Editing a minibinder against bacterial ribosome hibernation promoting factor

The target is bacterial ribosome hibernation promoting factor.

Target sequence: MIVNFTARHTELTEEIRDYCEKRLNRMGKILDEVQQIEVILTEEKSRKRVDLLIKRRGEDFALSEETTDMFNSLNQAFDNLERKIVKERRKLIQKRRRASSRQALTAPGSKPEVEAKLVLMPYYSDQPISFEEALIRLEEGRKEAFLFKKEGSEGWAVIFRRRDGTIGLVDPEA

Starting binder sequence: SMADLAEYLRQANEAIKNGDDERVKEVSRQLFSYVADNALDDEEQAVAKVLQQGLQGAIEKAAKRKEAEQQ

In silico complex, binder last:
């Protein structure tokens, strides 16, 4: 797999290069059909844009993310890449199972929420809320985690859904 | 581990409380590197994602404040 970098109005630092290589290495074999990735970094004022151009045996595609921090843009772009490829591999595996099996099976227990559009969450709010309200927002949004500012505190905490269905709390001030 | 993510959140809380915009950026970079270097389970990935988004929000707020001061 070939990886190319292009920087437009910004610098391609060693830190950025290292981060990209780590992300691609971590993805590992899910990228085995990817022949080339072009990473394009663009800066305009405070906006940091990442474009990923993906060449593979199937169809080529592109992903774009733009935030005010280059590492956040990189992270979001690579997260989207990983999600897209994992989703495509899951669908391919299901098609192979159906071709091998003479039984038409409904997909029991696969209640995928992944076809729903990604809801980007501006959870960074100045308004403090209670744990109970944070739980309501977690449940209402069908989210796996929710970041909130605690009432009566300057500190932030995260609630999240555990695999067993219970609710976990990350609160470093406890 | 979740304990590691909790420590990053503690550092972020302290940086935000102190108004240390450069420290907030540093914590964000360290968290991104941590996520890249480690195999996180689904729960840890979800928590890390909202932490990264919250740190980005703080960085954006600080950048907008500096932009307004430079007029």
């Amino acid at each position: 797999m070939i990886v190319n970098f292009t920087a437009r109005h910004t610098e391609l630092t060693e830190e950025i290069r290292d981060y990209c290589e780590k992300r691609l290495n971590r993805m590992g074999k899910i990228l085995d059909e990817v022949q080339q990735i072009e990473v394009i970094l663009t800066e305009e004022k405070s906006r940091k844009r990442v474009d990923l151009l993906i060449k593979r045996r199937g169809e080529d595609f592109a992903l774009s993310e733009e935030t005010t921090d280059m590492f956040n843009s990189l992270n979001q772009a690579f997260d989207n890449l990983e999600r897209k490829i994992v989703k495509e591999r899951r669908k391919l595996i299901q098609k192979r199972r159906r071709a091998s099996s003479r039984q038409a099976l409904t997909a029991p227990g696969s209640k995928p929420e992944v076809e729903a559009k990604l809801v980007l969450m501006p959870y960074y709010s100045d308004q403090p809320i209670s744990f109970e309200e944070a739980l309501i927002r977690l449940e209402e949004g069908r989210k796996e985690a929710f970041l909130f500012k605690k009432e009566g505190s300057e500190g932030w905490a995260v609630i999240f859904r555990r695999r067993d269905g219970t609710i976990g709390l990350v609160d470093p001030e406890a | 581990s979740m304990a590691d993510l909790a420590e990053y959140l503690r550092q972020a809380n302290e940086a935000i409380k102190n108004g240390d915009d450069e420290r907030v950026k540093e914590v964000s970079r360290q968290l991104f590197s941590y996520v890249a270097d480690n195999a996180l389970d689904d729960e840890e990935q979800a928590v890390a994602k909202v932490l990264q988004q919250g740190l980005q929000g703080a960085i954006e707020k600080a950048a907008k404040r500096k932009e307004a001061e430079q007029q």

All structures and binding changes here are computed, with a model's score standing in for laboratory measurement.

1. The first candidate makes the edits Asn13→Ile/Gln52→Asn in the starting binder, the initial baseline. Asn13, in helix 1, lies against target Gly155 and Trp156 and hydrogen-bonds to the Trp156 backbone; Gln52, in helix 3, grazes target Asn75. The pair is predicted to impair binding severely and is dropped. The binder cannot be placed reliably, so its new contacts are unknown, but isoleucine's inability to form a side-chain hydrogen bond may contribute.

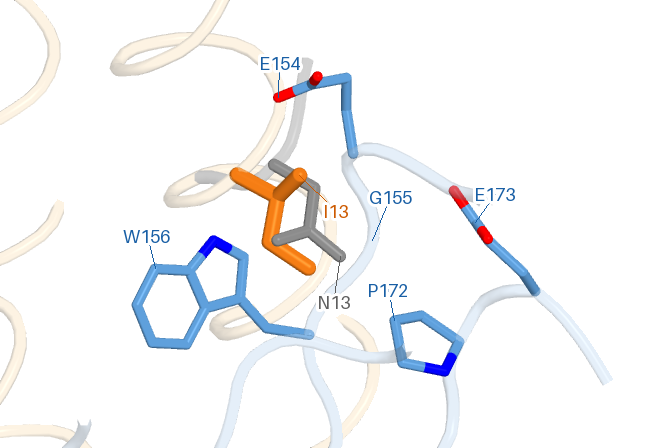
Asn13→Ile, with the old side chain in gray, the new one in orange and target residues, including Gly155 and Trp156, in blue. These views use one predicted model apiece and draw its polar contacts as dashes; some don't hold up in repeat predictions, and the text doesn't count them.

2. Glu43→Asp/Leu51→Ala shortens two side chains in helix 3. Glu43 touches target Phe160, Arg162 and Arg163, bonding to the Arg163 backbone, and Leu51 meets target Val158. This candidate is inferior by the score, so the baseline stands. Asp43 keeps the hydrogen bond but no longer rests against Arg163, while Ala51 has no lasting contact. Reduced packing at either site could be responsible.

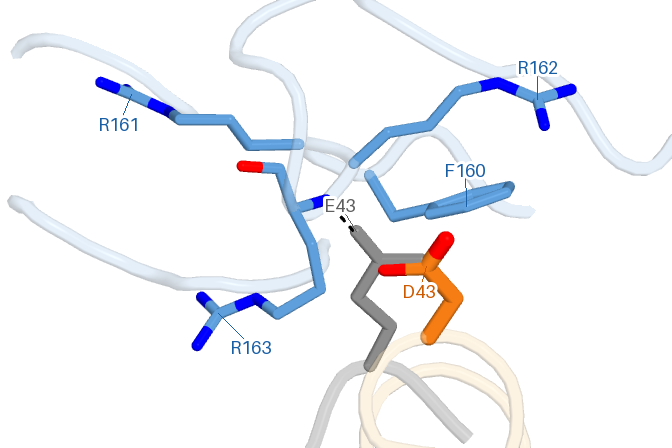
Glu43→Asp beside target Phe160, Arg162 and Arg163.

3. Ala6→Asn/Phe32→His alters helices 1 and 2. Ala6 scarcely reaches target Val170 and Pro172, whereas Phe32 sits among target Tyr19, Phe71, Asn72 and Asn75. The edits are predicted to improve binding, and both enter the baseline. Asn6 settles against Val170 and Pro172; His32 keeps Tyr19 and hydrogen-bonds to Asn75. The gain may come from fuller contact at position 6, a polar ring suiting a partly polar patch, or both.

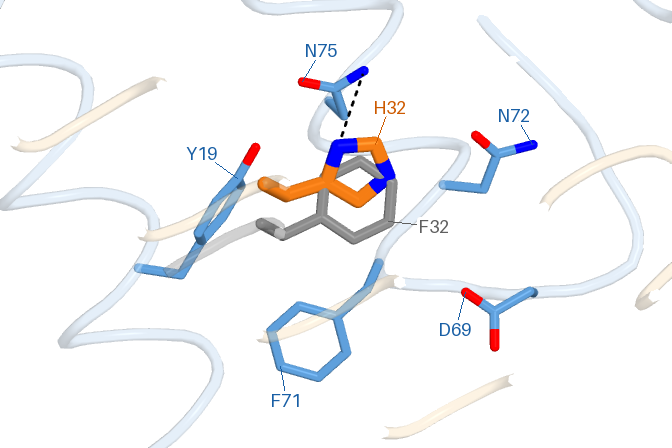
Phe32→His with target Tyr19, Phe71, Asn72 and Asn75.

4. Next comes Leu9→Phe/Glu43→Asp. Leu9, in helix 1, contacts target Trp156, Ala157, Val170 and Pro172, and Glu43 now has a salt bridge to target Arg162. By the score the candidate is far inferior, and it is discarded. Phe9 adds target Leu147 and Val158, but Asp43 lacks the salt bridge, and binder Asn13 and Leu51 each lose a contact. The ring may crowd its neighbours, although the aspartate could share the blame.

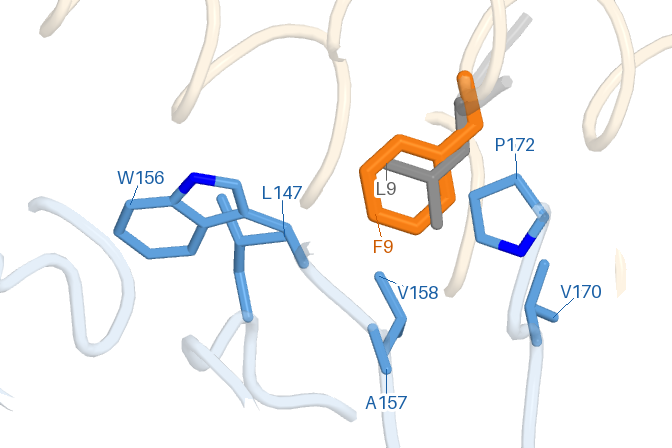
Leu9→Phe among target Leu147, Trp156, Val158, Val170 and Pro172.

5. Ile16→Gln/Gln56→Ala replaces a helix 1 residue that brushes target Tyr124 and Trp156 and a helix 3 residue resting on target Asn72. Binding is predicted to improve greatly, making this the baseline. Gln16 and binder Ala12 now lie against Trp156. Ala56 hardly reaches Asn72, which gains a hydrogen bond from binder Ser28, and binder His32 meets target Phe71. A small residue at 56 may let helix 2 seat better, though the two edits' effects cannot be separated.

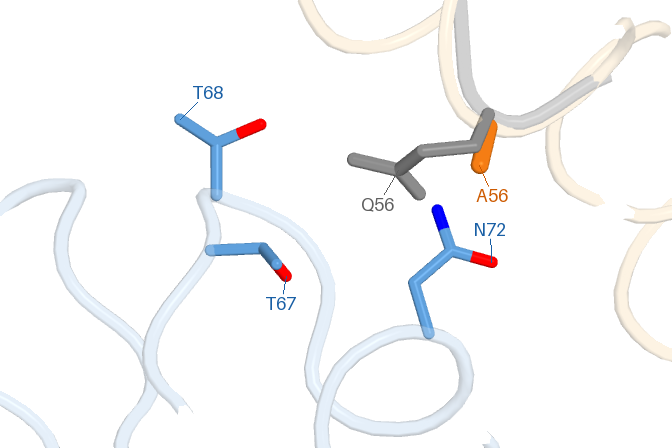
Gln56→Ala near target Thr67, Thr68 and Asn72.

6. Leu9→Val/Ala56→Thr introduces two β-branched residues. Leu9 touches target Trp156, Ala157, Val170 and Pro172, while Ala56 skims target Asn72. The combination is predicted to impair binding and is not kept. Val9 retains only Trp156 and Pro172, and Thr56 hydrogen-bonds to Asn72. Valine may be too short for its hydrophobic site, or added bulk at 56 may cost more than the bond returns.

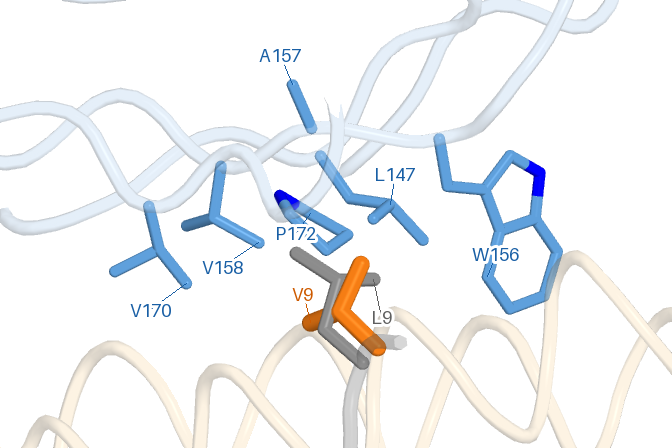
Leu9→Val with target Trp156, Ala157, Val170 and Pro172.

7. Ala36→Glu/Glu60→His changes helices 2 and 3. Ala36 nestles against target Tyr19 and Arg23, its backbone bonding to target Arg26. Glu60 touches target Thr67 and hydrogen-bonds to both the backbone and side chain of target Thr68. The result is far inferior by the score, and the baseline holds. Neither new residue keeps a stable contact, and binder Ser28, Arg29 and His32 also lose interactions. Glutamate may not fit at 36 despite the nearby positive charges, and histidine probably cannot reproduce the carboxylate's bonds.

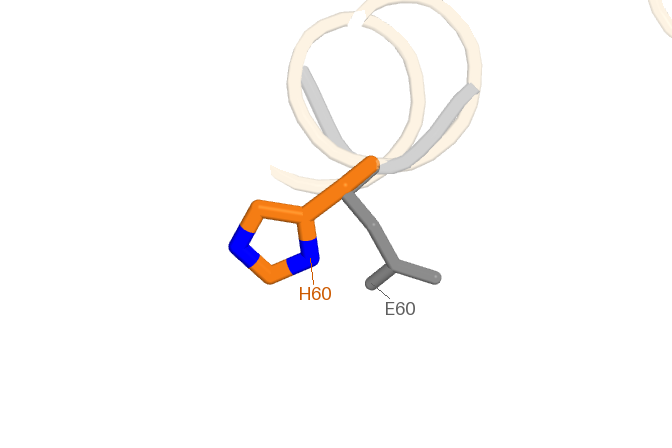
Glu60→His, with the old binder overlaid on the new pose and no target residue near enough to draw.

8. Leu55→Phe is a single edit in helix 3, where the leucine leans on target Trp156. Predicted binding is essentially unchanged, so leucine stays. Phe55 meets the same tryptophan, while binder Leu51 shifts from it to target Val158. Either hydrophobic side chain seems adequate here.

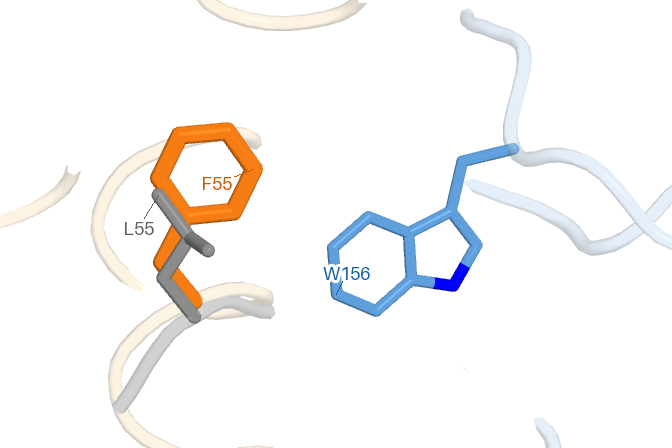
Leu55→Phe beside target Trp156.

9. Lys25→Ala/His32→Asn edits helix 2 twice. Lys25 only grazes target Asp69; His32 contacts target Tyr19, Phe71 and Asn75 and, in this baseline, hydrogen-bonds to target Asn72. Inferior by the score, the candidate is set aside. Ala25 has no persistent contact, Asn32 keeps only Tyr19, and binder Ser28 loses its bond to Asn72. Asparagine probably covers too little of this patch, though the lysine's removal may also matter.

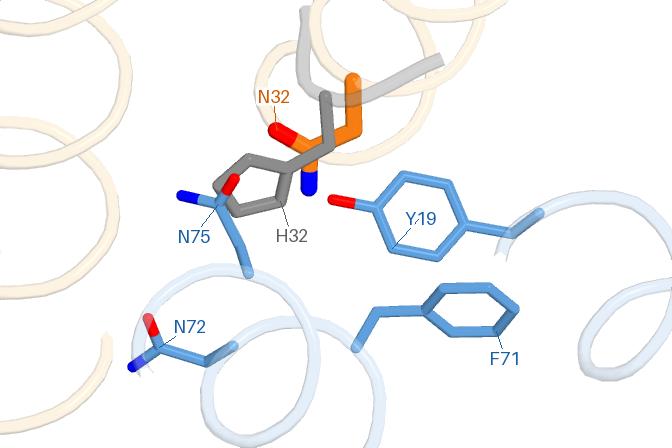
His32→Asn with target Tyr19, Phe71, Asn72 and Asn75.

10. Ala63→Val enlarges a helix 3 residue that touches target Thr68. This edit alone is predicted to impair binding, and alanine is retained. Val63 still meets Thr68, but binder Glu60 loses its bond to that residue's backbone and its contact with target Thr67. The bond from binder Ser28 to target Asn72 also disappears. The extra bulk plausibly pushes these polar partners out of alignment.

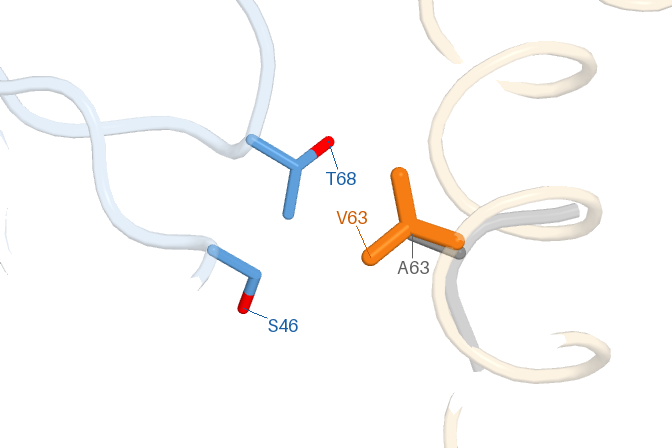
Ala63→Val near target Ser46 and Thr68.

11. His32→Leu/Val50→Ala follows. His32 lies against target Tyr19, Phe71 and Asn75 and bonds to Asn72; Val50, in helix 3, contacts target Tyr123, Ala145, Leu147 and Val158. The score is about level, and neither edit is adopted. Leu32 keeps the histidine's packing without its hydrogen bond. Ala50 touches target Ala145 and Phe146, while binder helix 1 gains hydrogen bonds. Covering the patch at 32 may matter more than bonding to it, though gains elsewhere could mask a loss.

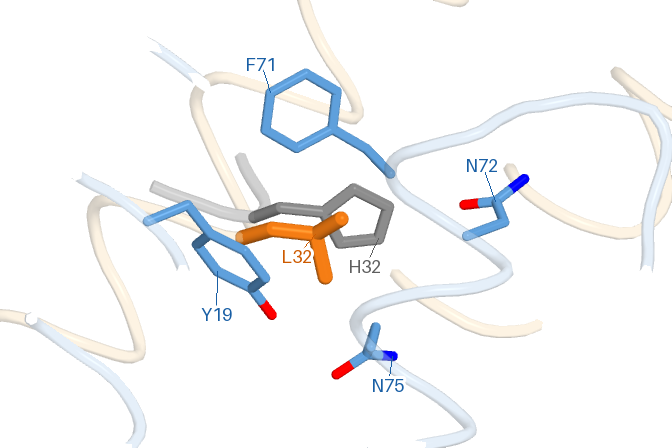
His32→Leu with target Tyr19, Phe71, Asn72 and Asn75.

12. Ser33→Phe replaces a helix 2 residue in only faint contact with target Tyr19. The candidate is superior by the score and becomes the baseline. Phe33 reaches target Glu15, Tyr19, Lys22 and Phe71. Its ring likely covers a surface, formed by two aromatic rings and the carbon chains of two charged residues, that serine leaves exposed.

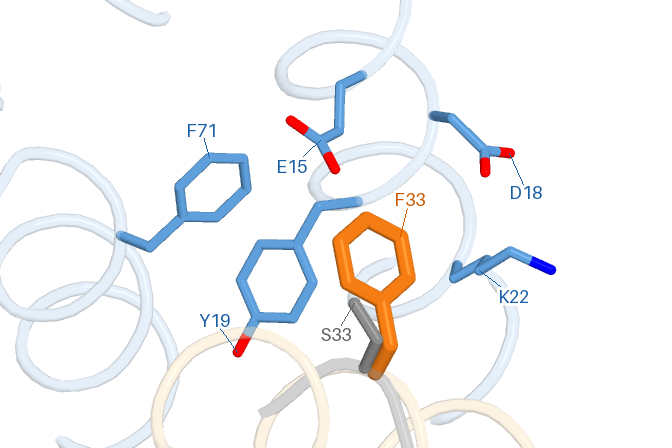
Ser33→Phe among target Glu15, Tyr19, Lys22 and Phe71.

13. Phe33→Val/Ile59→His exchanges that ring, which spans target Glu15, Tyr19, Lys22 and Phe71, and a helix 3 residue lightly touching target Thr68, Asp69 and Asn72. The edits are predicted to impair binding sharply and are rejected. Val33 makes only glancing contacts, and His59 remains as peripheral as isoleucine. Lost packing at 33 is the likelier cause, although His59 is not tested alone.

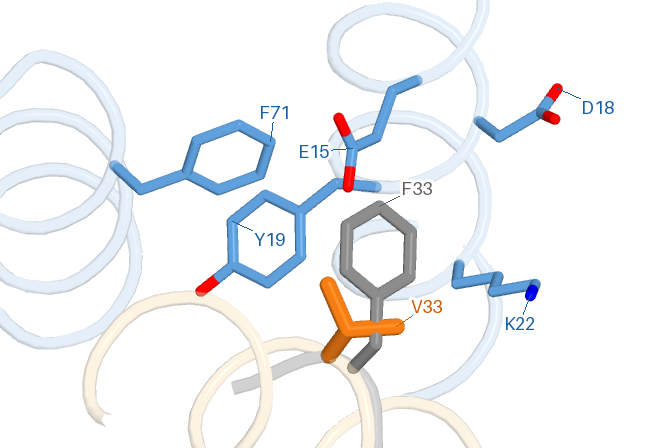
Phe33→Val with target Glu15, Tyr19, Lys22 and Phe71.

14. Leu9→Ile/Gln16→Met returns to helix 1, where both residues touch target Trp156 and Leu9 also meets target Ala157, Val170 and Pro172. Little changes in predicted binding, and the baseline stays. Ile9 trades Ala157 for target Val158, and Met16 remains on Trp156. Position 9 appears to tolerate another aliphatic residue of leucine's size, and position 16 may not need an amide.

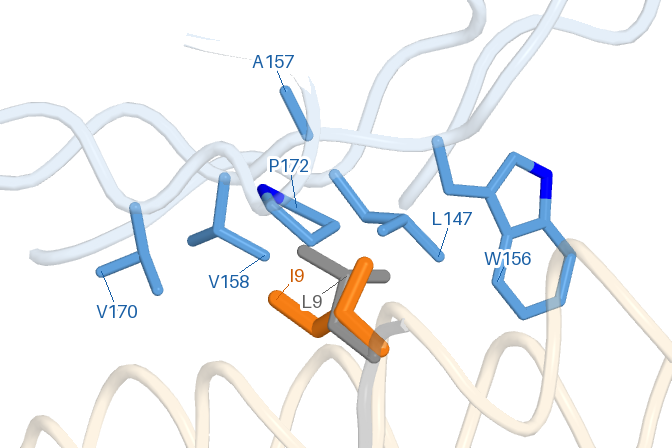
Leu9→Ile among target Trp156, Ala157, Val158, Val170 and Pro172.

15. Phe33→Tyr/Ala39→Ser adds two hydroxyl groups. Phe33 rests on target Glu15, Tyr19, Lys22 and Phe71, and Ala39, in a binder loop, skims target Arg26. This pair is inferior by the score and is not carried forward. Tyr33 keeps the ring's contacts and bonds to the Glu15 backbone, while Ser39 stays marginal. Binder Ala36 loses its backbone bond to Arg26, a possible cause that cannot be traced to either edit.

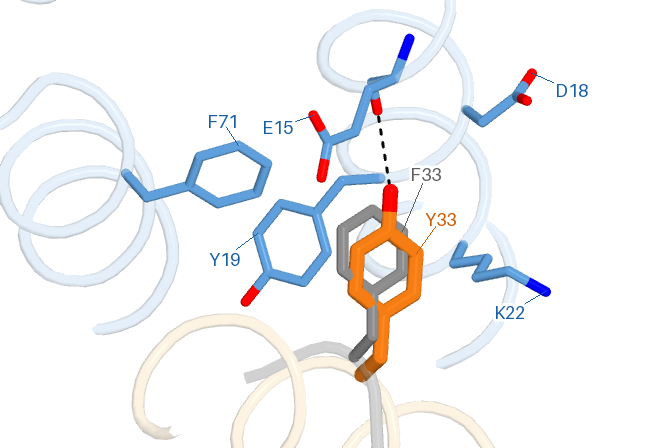
Phe33→Tyr beside target Glu15, Tyr19, Lys22 and Phe71.

16. Lys25→Arg/Phe33→Leu changes the lysine that brushes target Asp69 and the ring set against target Glu15, Tyr19, Lys22 and Phe71. The candidate is comparable to the baseline by the score and does not replace it. Arg25 gains a salt bridge to Asp69 and hydrogen bonds to target Thr68; Leu33 keeps all the ring's partners except Lys22. Leucine may be a sufficient substitute, or arginine may offset its smaller reach.

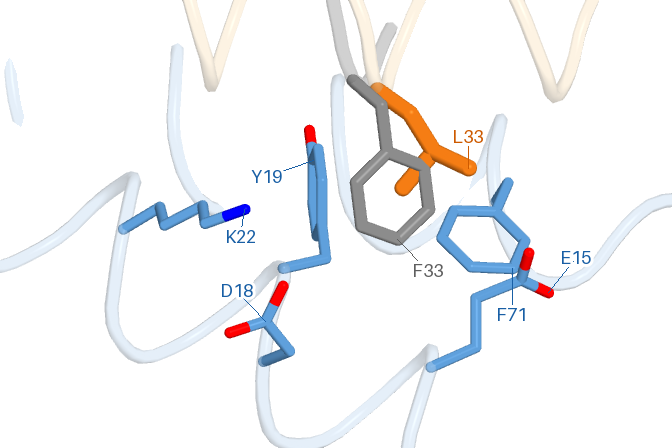
Phe33→Leu with target Glu15, Tyr19, Lys22 and Phe71.

17. Ala12→Thr/Asn38→Gln alters a helix 1 residue lying on target Trp156 and a loop residue whose backbone bonds to target Arg26. Predicted binding holds steady, and the baseline is kept. Both interactions persist, though binder Leu55 leaves Trp156. A bond made through the backbone probably depends little on which amide side chain is attached.

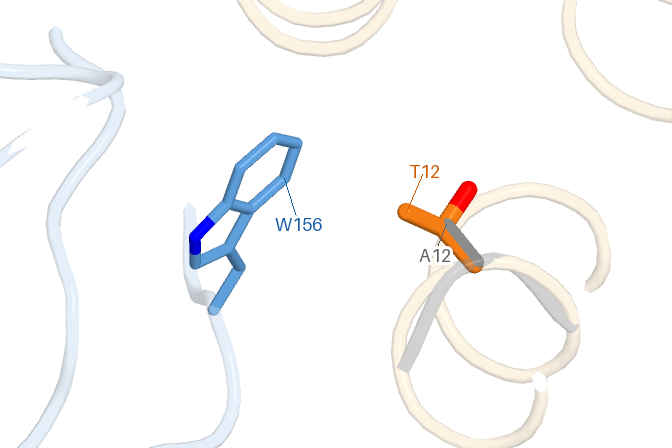
Ala12→Thr beside target Trp156.

The best design overall is candidate 12, which carries Ala6→Asn/Ile16→Gln/Phe32→His/Ser33→Phe/Gln56→Ala. It is far superior to the starting binder by the score, and its interface is predicted with confidence.

Final binder sequence: SMADLNEYLRQANEAQKNGDDERVKEVSRQLHFYVADNALDDEEQAVAKVLQQGLAGAIEKAAKRKEAEQQ

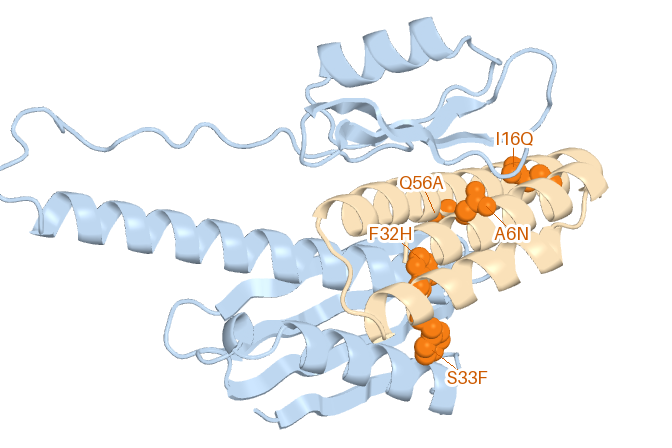
The final complex, with the target in pale blue, the binder in pale orange and side chains that differ from the start as orange spheres.

The predictions favor a binder that covers two target patches. On the strand surface around target Trp156, Val158, Phe160 and Val170, they favor a leucine-sized aliphatic residue at binder position 9, supported by hydrophobic residues at 47, 51 and 55. Asn6 and a long, flexible residue at 16 extend the binder's contact, while its Asn13 and Glu43 bond to the target backbone. On the helical patch around target Tyr19 and Phe71, they favor histidine or leucine at binder position 32 and a large hydrophobic residue at 33. Phenylalanine there is the only gain isolated by a single edit; preferences drawn from paired edits are less certain.

Around these patches, the predictions favor small side chains at binder positions 36, 56 and 63, and glutamate at 60 to bond with target Thr68. They disfavor valine at 63 and, on paired evidence, phenylalanine or valine at 9, asparagine at 32, valine or tyrosine at 33, aspartate at 43, and replacement of the backbone-bonding residues at 13 and 60. An added contact or hydrogen bond does not reliably improve predicted binding when existing ones are lost alongside it.